# Mutating a nanobody against acylphosphatase

The target is an acylphosphatase from the willistoni subgroup: MGIPDIRQLITLEFEVFGHVQGLNFTKDTRERCTKLGITGWVKNSKQGTIVGKMQGPKEEVEKMVTWISSEGPPGCQIDRCDLRCQSNLNRLDYKDFAIRF

The starting binder is a 123-residue nanobody: QVQLVESGGGLAKPGGSLRLSCVATGTLYRMLVLGWYRQAPGKDRELVAEIINVDTINYADSVKGRFTISRDDAKNAVYLQMSDLKSEDTAVYYCNILAMPGGGGFFRVGRYWGQGTRVTVSS

This is the structural model for those sequences.
């Protein structure tokens, strides 16, 4: 058994505004979150935004916030990224990271 | 609202040293990307050094081995230690931070720029 993982878990919800739909944003988010050990969900909203929830180690979630707020998939234009319900977390509420519809 | 306050610029001779500081004021939760840029007269602004999240540091080729970027999360500060200064380092230096501001239940990720601090290197 390796060194115990004592990294602080956090949870947050996000909404990404701009030209962000129809560009594999949800697929790329799931792939990146899965690789980083982040659980939760993402979807295309009826308002034309990308919305979701991420739970995982603080540093890995911060890497995702950097990507969803400043880069995104090729071809997107991100106008802003809003976060809410950010807090420390003692246990994950999700088993994986899923695309919702 | 987050504001960046830069200091530490000034006059130096070739071979000298300066330390630039940039301190974020206001409530913020985490600095995600931290960088120093510079703009010499008549030239485009260029990246000098950056820290991306916790694990990536990049330098422009022209400053590698001479400049060191660092951070102090407790003070919400980013620094640029400049050593072995050259006349071509003369520029206005700007701090840039991508941040998650704190407070309340709603946060907008923002990119903030400082006002700039002038560095002049001349004999």
């Amino acid at each position: 058994m390796g060194i115990p993982d004592i990294r602080q878990l956090i949870t947050l919800e996000f909404e990404v505004f701009g030209h962000v739909q129809g560009l594999n944003f949800t697929k790329d988010t799931r792939e990146r979150c899965t690789k980083l050990g982040i659980t939760g969900w993402v979807k295309n909203s009826k308002q034309g935004t990308i919305v979701g929830k991420m739970q995982g180690p603080k540093e890995e979630v911060e890497k995702m916030v950097t990507w969803i707020s400043s880069e995104g998939p090729p071809g997107c234009q991100i106008d802003r990224c809003d976060l809410r319900c950010q807090s420390n977390l003692n246990r994950l509420d999700y088993k994986d990271f899923a695309i919702r519809f | 609202q987050v504001q960046l306050v830069e200091s530490g610029g000034g006059l130096a001779k070739p071979g000298g040293s300066l330390r630039l500081s940039c301190v974020a004021t206001g409530t913020l939760y985490r600095m995600l990307v931290l960088g120093w840029y510079r703009q010499a007269p008549g030239k485009d602004r260029e990246l000098v050094a950056e820290i991306i999240n916790v694990d990536t540091i990049n330098y422009a080729d022209s400053v590698k081995g001479r400049f060191t970027i660092s951070r102090d999360d407790a003070k919400n500060a980013v620094y640029l230690q400049m050593s072995d200064l050259k006349s071509e380092d003369t520029a206005v230096y700007y701090c840039n931070i991508l941040a998650m501001p704190g407070g309340g239940g709603f946060f907008r990720v923002g990119r903030y720029w400082g006002q700039g601090t002038r560095v002049t290197v001349s004999s």

Numbering runs sequentially along each chain, without an antibody numbering scheme. The site on the target comprises a helix running through K58, E62, T66 and S70, the strand from R80 to R84, and loop residues C85 and Q86. The nanobody's CDR1 and CDR2 meet the helix, while CDR3 touches the helix and pairs with the strand through backbone hydrogen bonds.

All structures and outcomes here are computed, with nothing measured at the bench. Each round makes one mutation in the template, the best nanobody so far.

## Round 1: L98Y

The affinity prediction for L98Y comes back sharply down. In the template, this CDR3 leucine rests against T66 on the target helix. With tyrosine, the complex cannot be modelled with confidence, so there are no new contacts to read. The larger, rigid ring may not fit here.

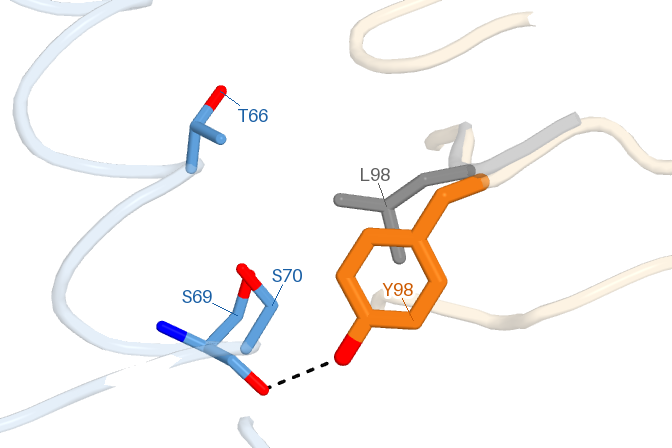
L98Y near target T66, S69 and S70, with the old side chain gray, the new one orange and target residues blue. In every panel, a dashed line is a polar contact in that particular model; only those that persist from model to model count as bonds in the text.

## Round 2: F106Y

Built into the template, F106Y leaves predicted binding about where it was. The CDR3 phenylalanine lies against target D82 and R84. Tyrosine keeps only the R84 contact, and the nanobody's G105 loses its backbone hydrogen bond to target C85. Either ring seems acceptable, and the template keeps phenylalanine.

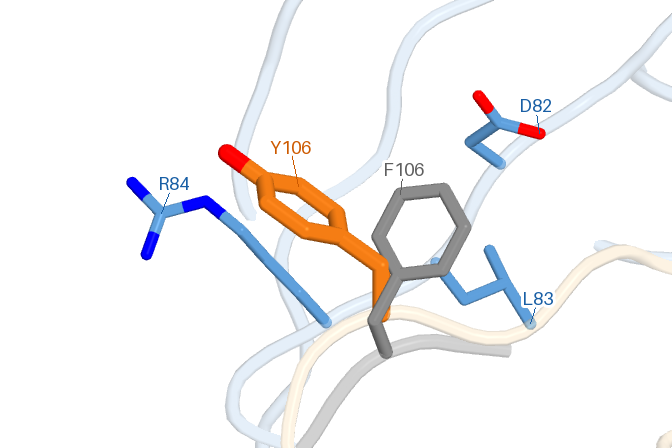
F106Y beside target D82, L83 and R84.

## Round 3: N53L

Given N53L, we would expect greatly diminished binding. This CDR2 asparagine contacts target K63 and hydrogen-bonds to T66. Leucine lies against E62 and K63 but cannot make that bond, and neighbouring V54 comes away from target E59. Both lost polarity and altered shape could contribute.

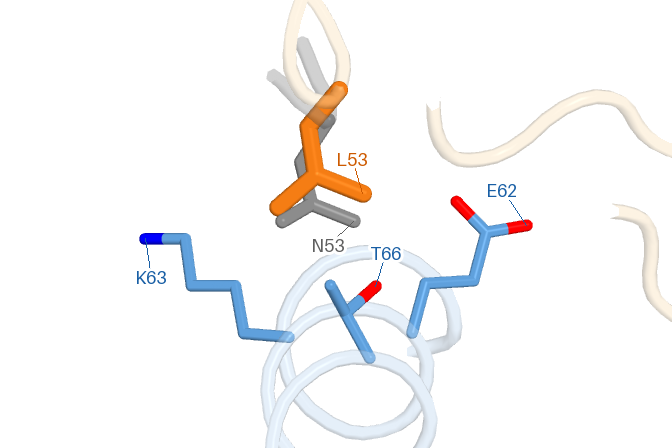
N53L with target E62, K63 and T66.

## Round 4: V54E

My read on V54E is a loss in predicted affinity. The CDR2 valine sits against target E59, whereas glutamate finds no lasting partner. Placing one carboxylate near another plausibly adds repulsion to the loss of a compact packing group.

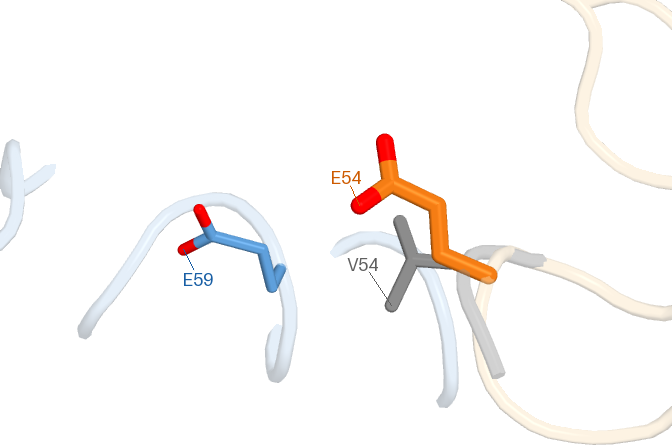
V54E next to target E59.

## Round 5: R30Y

Set against the template, R30Y is predicted to be a weaker binder. This CDR1 arginine packs against target E62 and forms a salt bridge with it, despite the like charge of K58 nearby. Tyrosine only grazes E62. The ion pair appears to be worth more than any relief from repulsion.

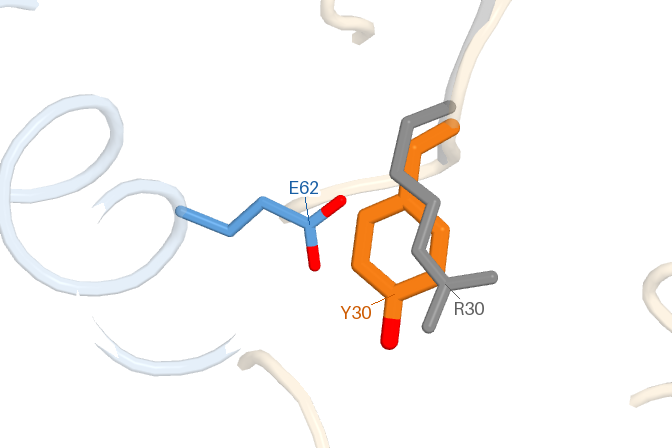
R30Y beside target E62.

## Round 6: R108Q

All told, R108Q binds more weakly in the prediction. The CDR3 arginine lies along target R80 and forms a salt bridge with D82. Glutamine keeps the R80 contact and removes the pairing of like charges, but offers D82 only a hydrogen bond. Again, a full charge seems preferable opposite the acid, even with a basic residue close by.

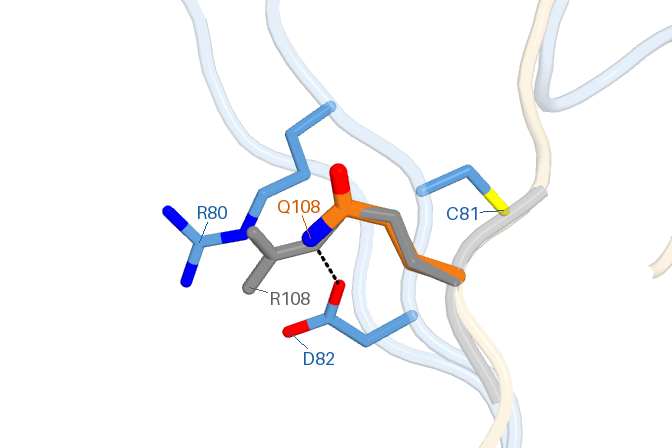
R108Q with target R80, C81 and D82.

## Round 7: Y29K

For Y29K, computed affinity goes down. The CDR1 tyrosine only brushes target K58 and Q86, and lysine holds no contact at all. Elsewhere, the nanobody's L98 loses touch with target T66. A positive charge near K58 may be unwelcome, or the ring may support CDR1, but such light contacts cannot settle the question.

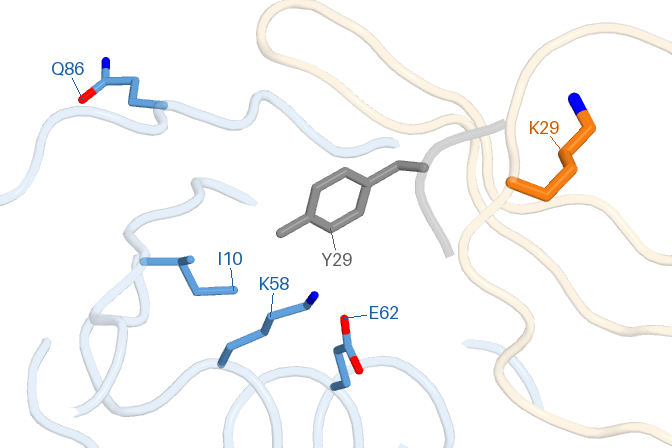
Y29K with target I10, K58, E62 and Q86.

## Round 8: L98F

Introduced into the template, L98F greatly loosens modelled binding. The phenylalanine lies against target S69 and S70, a turn along the helix from leucine's partner, T66. Since both aromatics fare badly here, ring size or shape is a likelier problem than tyrosine's hydroxyl.

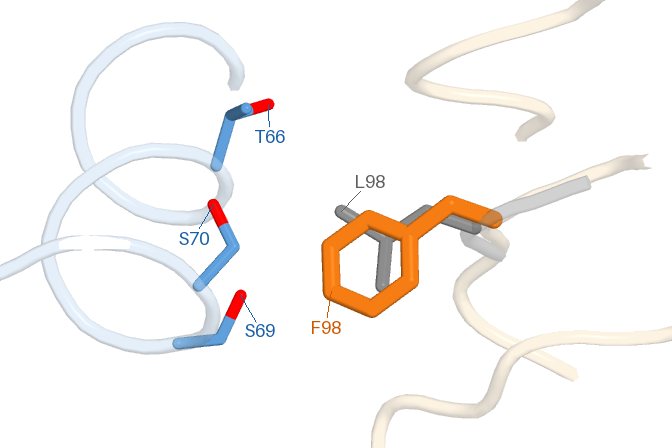
L98F beside target T66, S69 and S70.

## Round 9: L32W

With L32W, the expectation is much poorer binding. This CDR1 leucine nestles against E62 and V65 on the target helix. The tryptophan variant yields no reliable arrangement of the complex. I suspect the indole is too large for a spot so close to the helix.

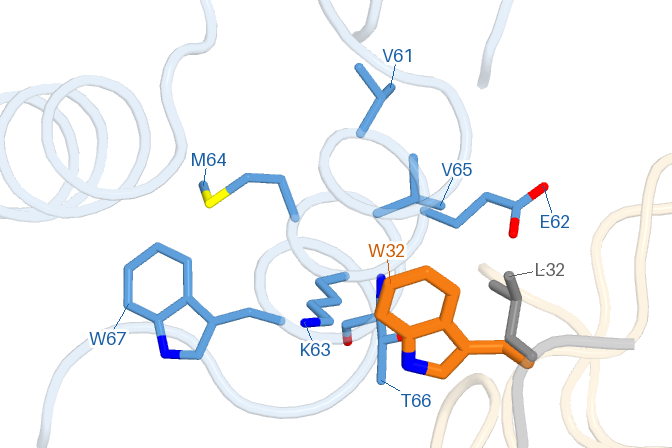
L32W laid onto the earlier design's pose, with the target stretch from V61 to W67.

## Round 10: N53E

I read N53E as a large drop in predicted affinity. Asparagine's contacts with target K63 and T66 give way to a complex too uncertain to interpret. A salt bridge to K63 might look attractive, but glutamate is longer, cannot donate a side-chain hydrogen bond, and would sit near the target's acidic E62.

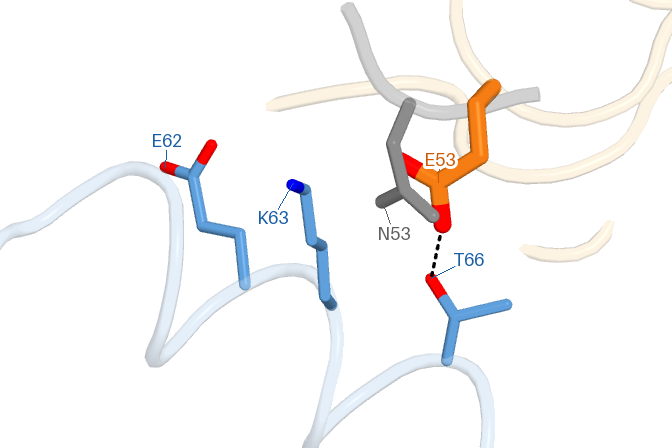
N53E near target E62, K63 and T66.

## Round 11: N53Q

Compared with the template, N53Q is modelled as a far weaker binder. Glutamine keeps the target K63 contact and T66 hydrogen bond, and adds a bond to the backbone of E62. However, the nanobody's V54 again leaves target E59. All three replacements are larger than asparagine, which suggests that close fit matters here and hydrogen bonding alone is insufficient.

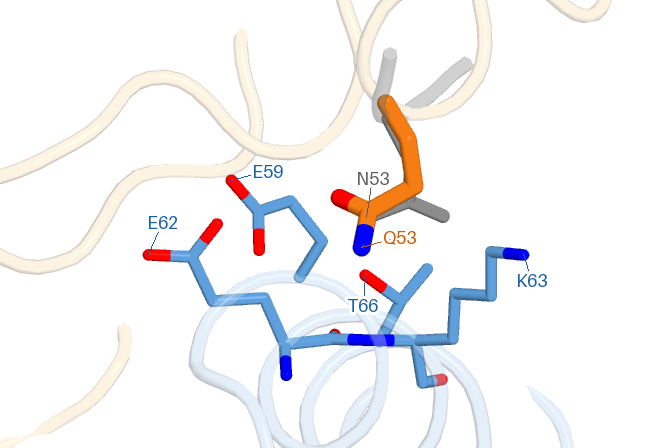
N53Q with target E59, E62, K63 and T66.

## Round 12: F107Y

On balance, F107Y is predicted to bind more strongly. In CDR3, both phenylalanine and tyrosine pack against target L83 and pair with its backbone, so the contacts do not explain the gain. Tyrosine preserves the ring while adding a hydroxyl, which may suit the polar surroundings near target Q86. This variant becomes the template.

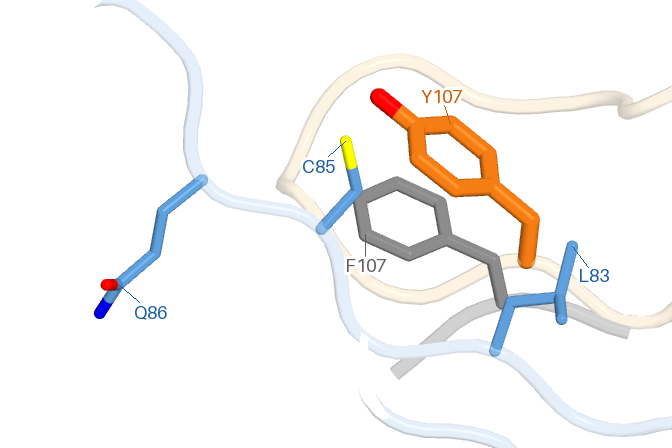
F107Y beside target L83, C85 and Q86.

## Round 13: V54R

Predicted affinity falls with V54R. Arginine looks like a natural partner for target E59, yet scarcely reaches it, where valine packed against it. A new contact between the nanobody's R30 and target K58 does not compensate. With both charges faring worse, valine's compact shape is probably what suits this position.

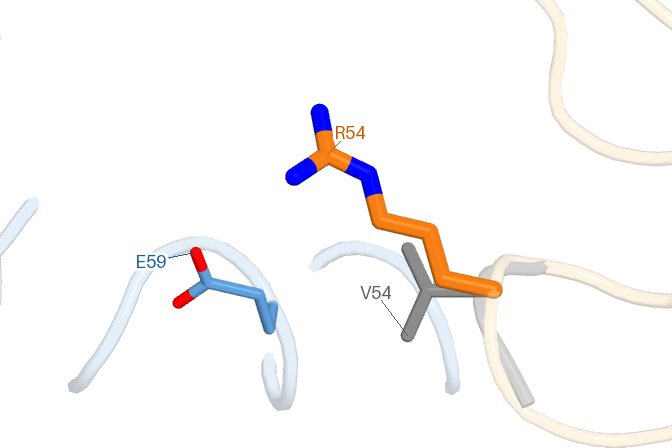
V54R next to target E59.

## Round 14: R111H

Placed in the template, R111H severely weakens computed binding. The CDR3 arginine only skims target S70, and histidine has no persistent contact. The nanobody's M100 gains a contact with target V65, but in CDR2, N53 loses a hydrogen bond to the target's E62 backbone and V54 leaves E59. The local contact cannot account for so large an effect, so the arginine may help set how the nanobody sits.

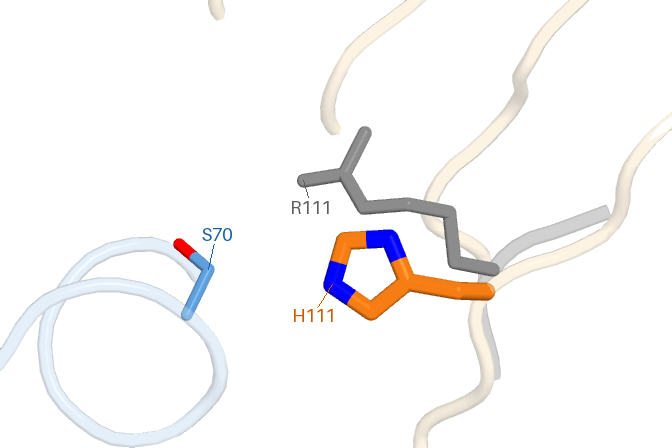
R111H near target S70.

## Round 15: G110T

Given G110T, we would expect improved binding. Neither residue at this CDR3 position keeps a contact with the target, and the nanobody's L98 even loses its contact with target T66. The contacts thus offer no explanation. Threonine favors extended backbones and may steady the segment that pairs with the target strand. The mutation joins F107Y in the template.

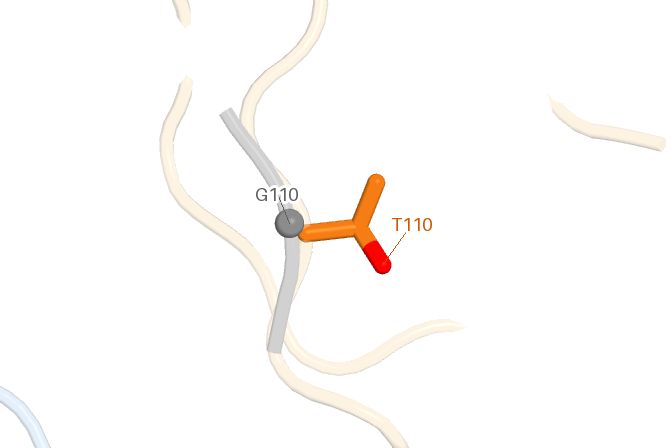
G110T, with no target residue close enough to be drawn.

## Round 16: G105D

My read on G105D is lower predicted affinity. This CDR3 glycine makes backbone hydrogen bonds with target C85 and Q86. Aspartate keeps the C85 bond and gains a salt bridge to R84, but loses the Q86 bond. The nanobody's Y107 shifts its packing from target L83 to C85, and Y29 loses both its packing and its hydrogen bond with target Q86. Glycine's backbone freedom seems more valuable than the new ion pair.

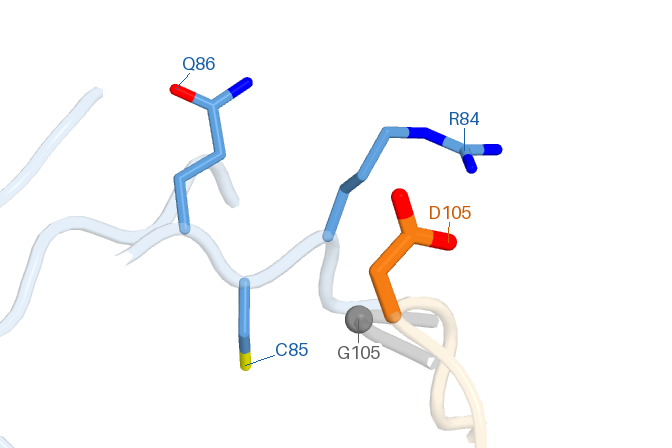
G105D with target R84, C85 and Q86.

## What the target asks of a binder

The best design carries F107Y and G110T. Its interface is modelled confidently, and its predicted binding is far better than that of the starting nanobody.

Its sequence is: QVQLVESGGGLAKPGGSLRLSCVATGTLYRMLVLGWYRQAPGKDRELVAEIINVDTINYADSVKGRFTISRDDAKNAVYLQMSDLKSEDTAVYYCNILAMPGGGGFYRVTRYWGQGTRVTVSS

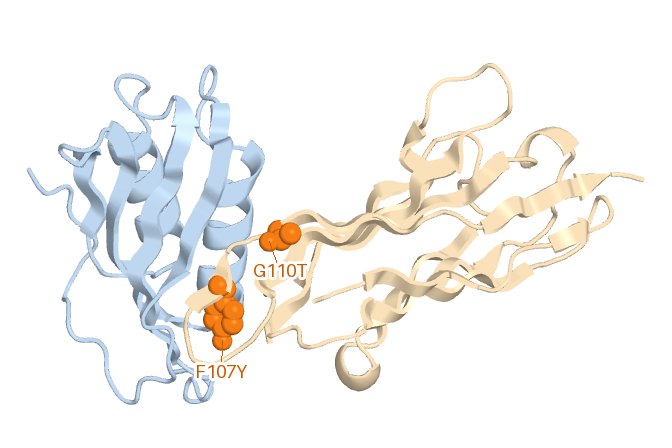
The final complex, with the target pale blue, the nanobody pale orange and the side chains that differ from the start as orange spheres.

Along the target strand and loop, the predictions favor backbone pairing: the nanobody's V109 with target C81, Y107 with L83, and G105 with C85 and Q86. Nonpolar packing from the nanobody's M100, Y107 and V109 covers target L83. In the final model, the nanobody's Y107 and Y29 both hydrogen-bond to target Q86. The preferred CDR3 has glycine at 105, either phenylalanine or tyrosine at 106, tyrosine at 107 and threonine at 110.

Against the helix, the predictions favor modest side chains on the nanobody: leucine at 32 and 98, asparagine at 53 and valine at 54. They also favor keeping the arginine salt bridges, from R30 to target E62 and from R108 to target D82. A third bridge, from the nanobody's D55 to target K63, is present in both the starting and final designs but goes untested.

The changes to avoid, by these predictions, are aromatic bulk at binder positions 32 and 98, larger residues at 53, and new charges at 29, 54 or 105. R111 is also best kept, however little it touches the target. An added hydrogen bond or salt bridge does not appear to pay when it disturbs the fit around it.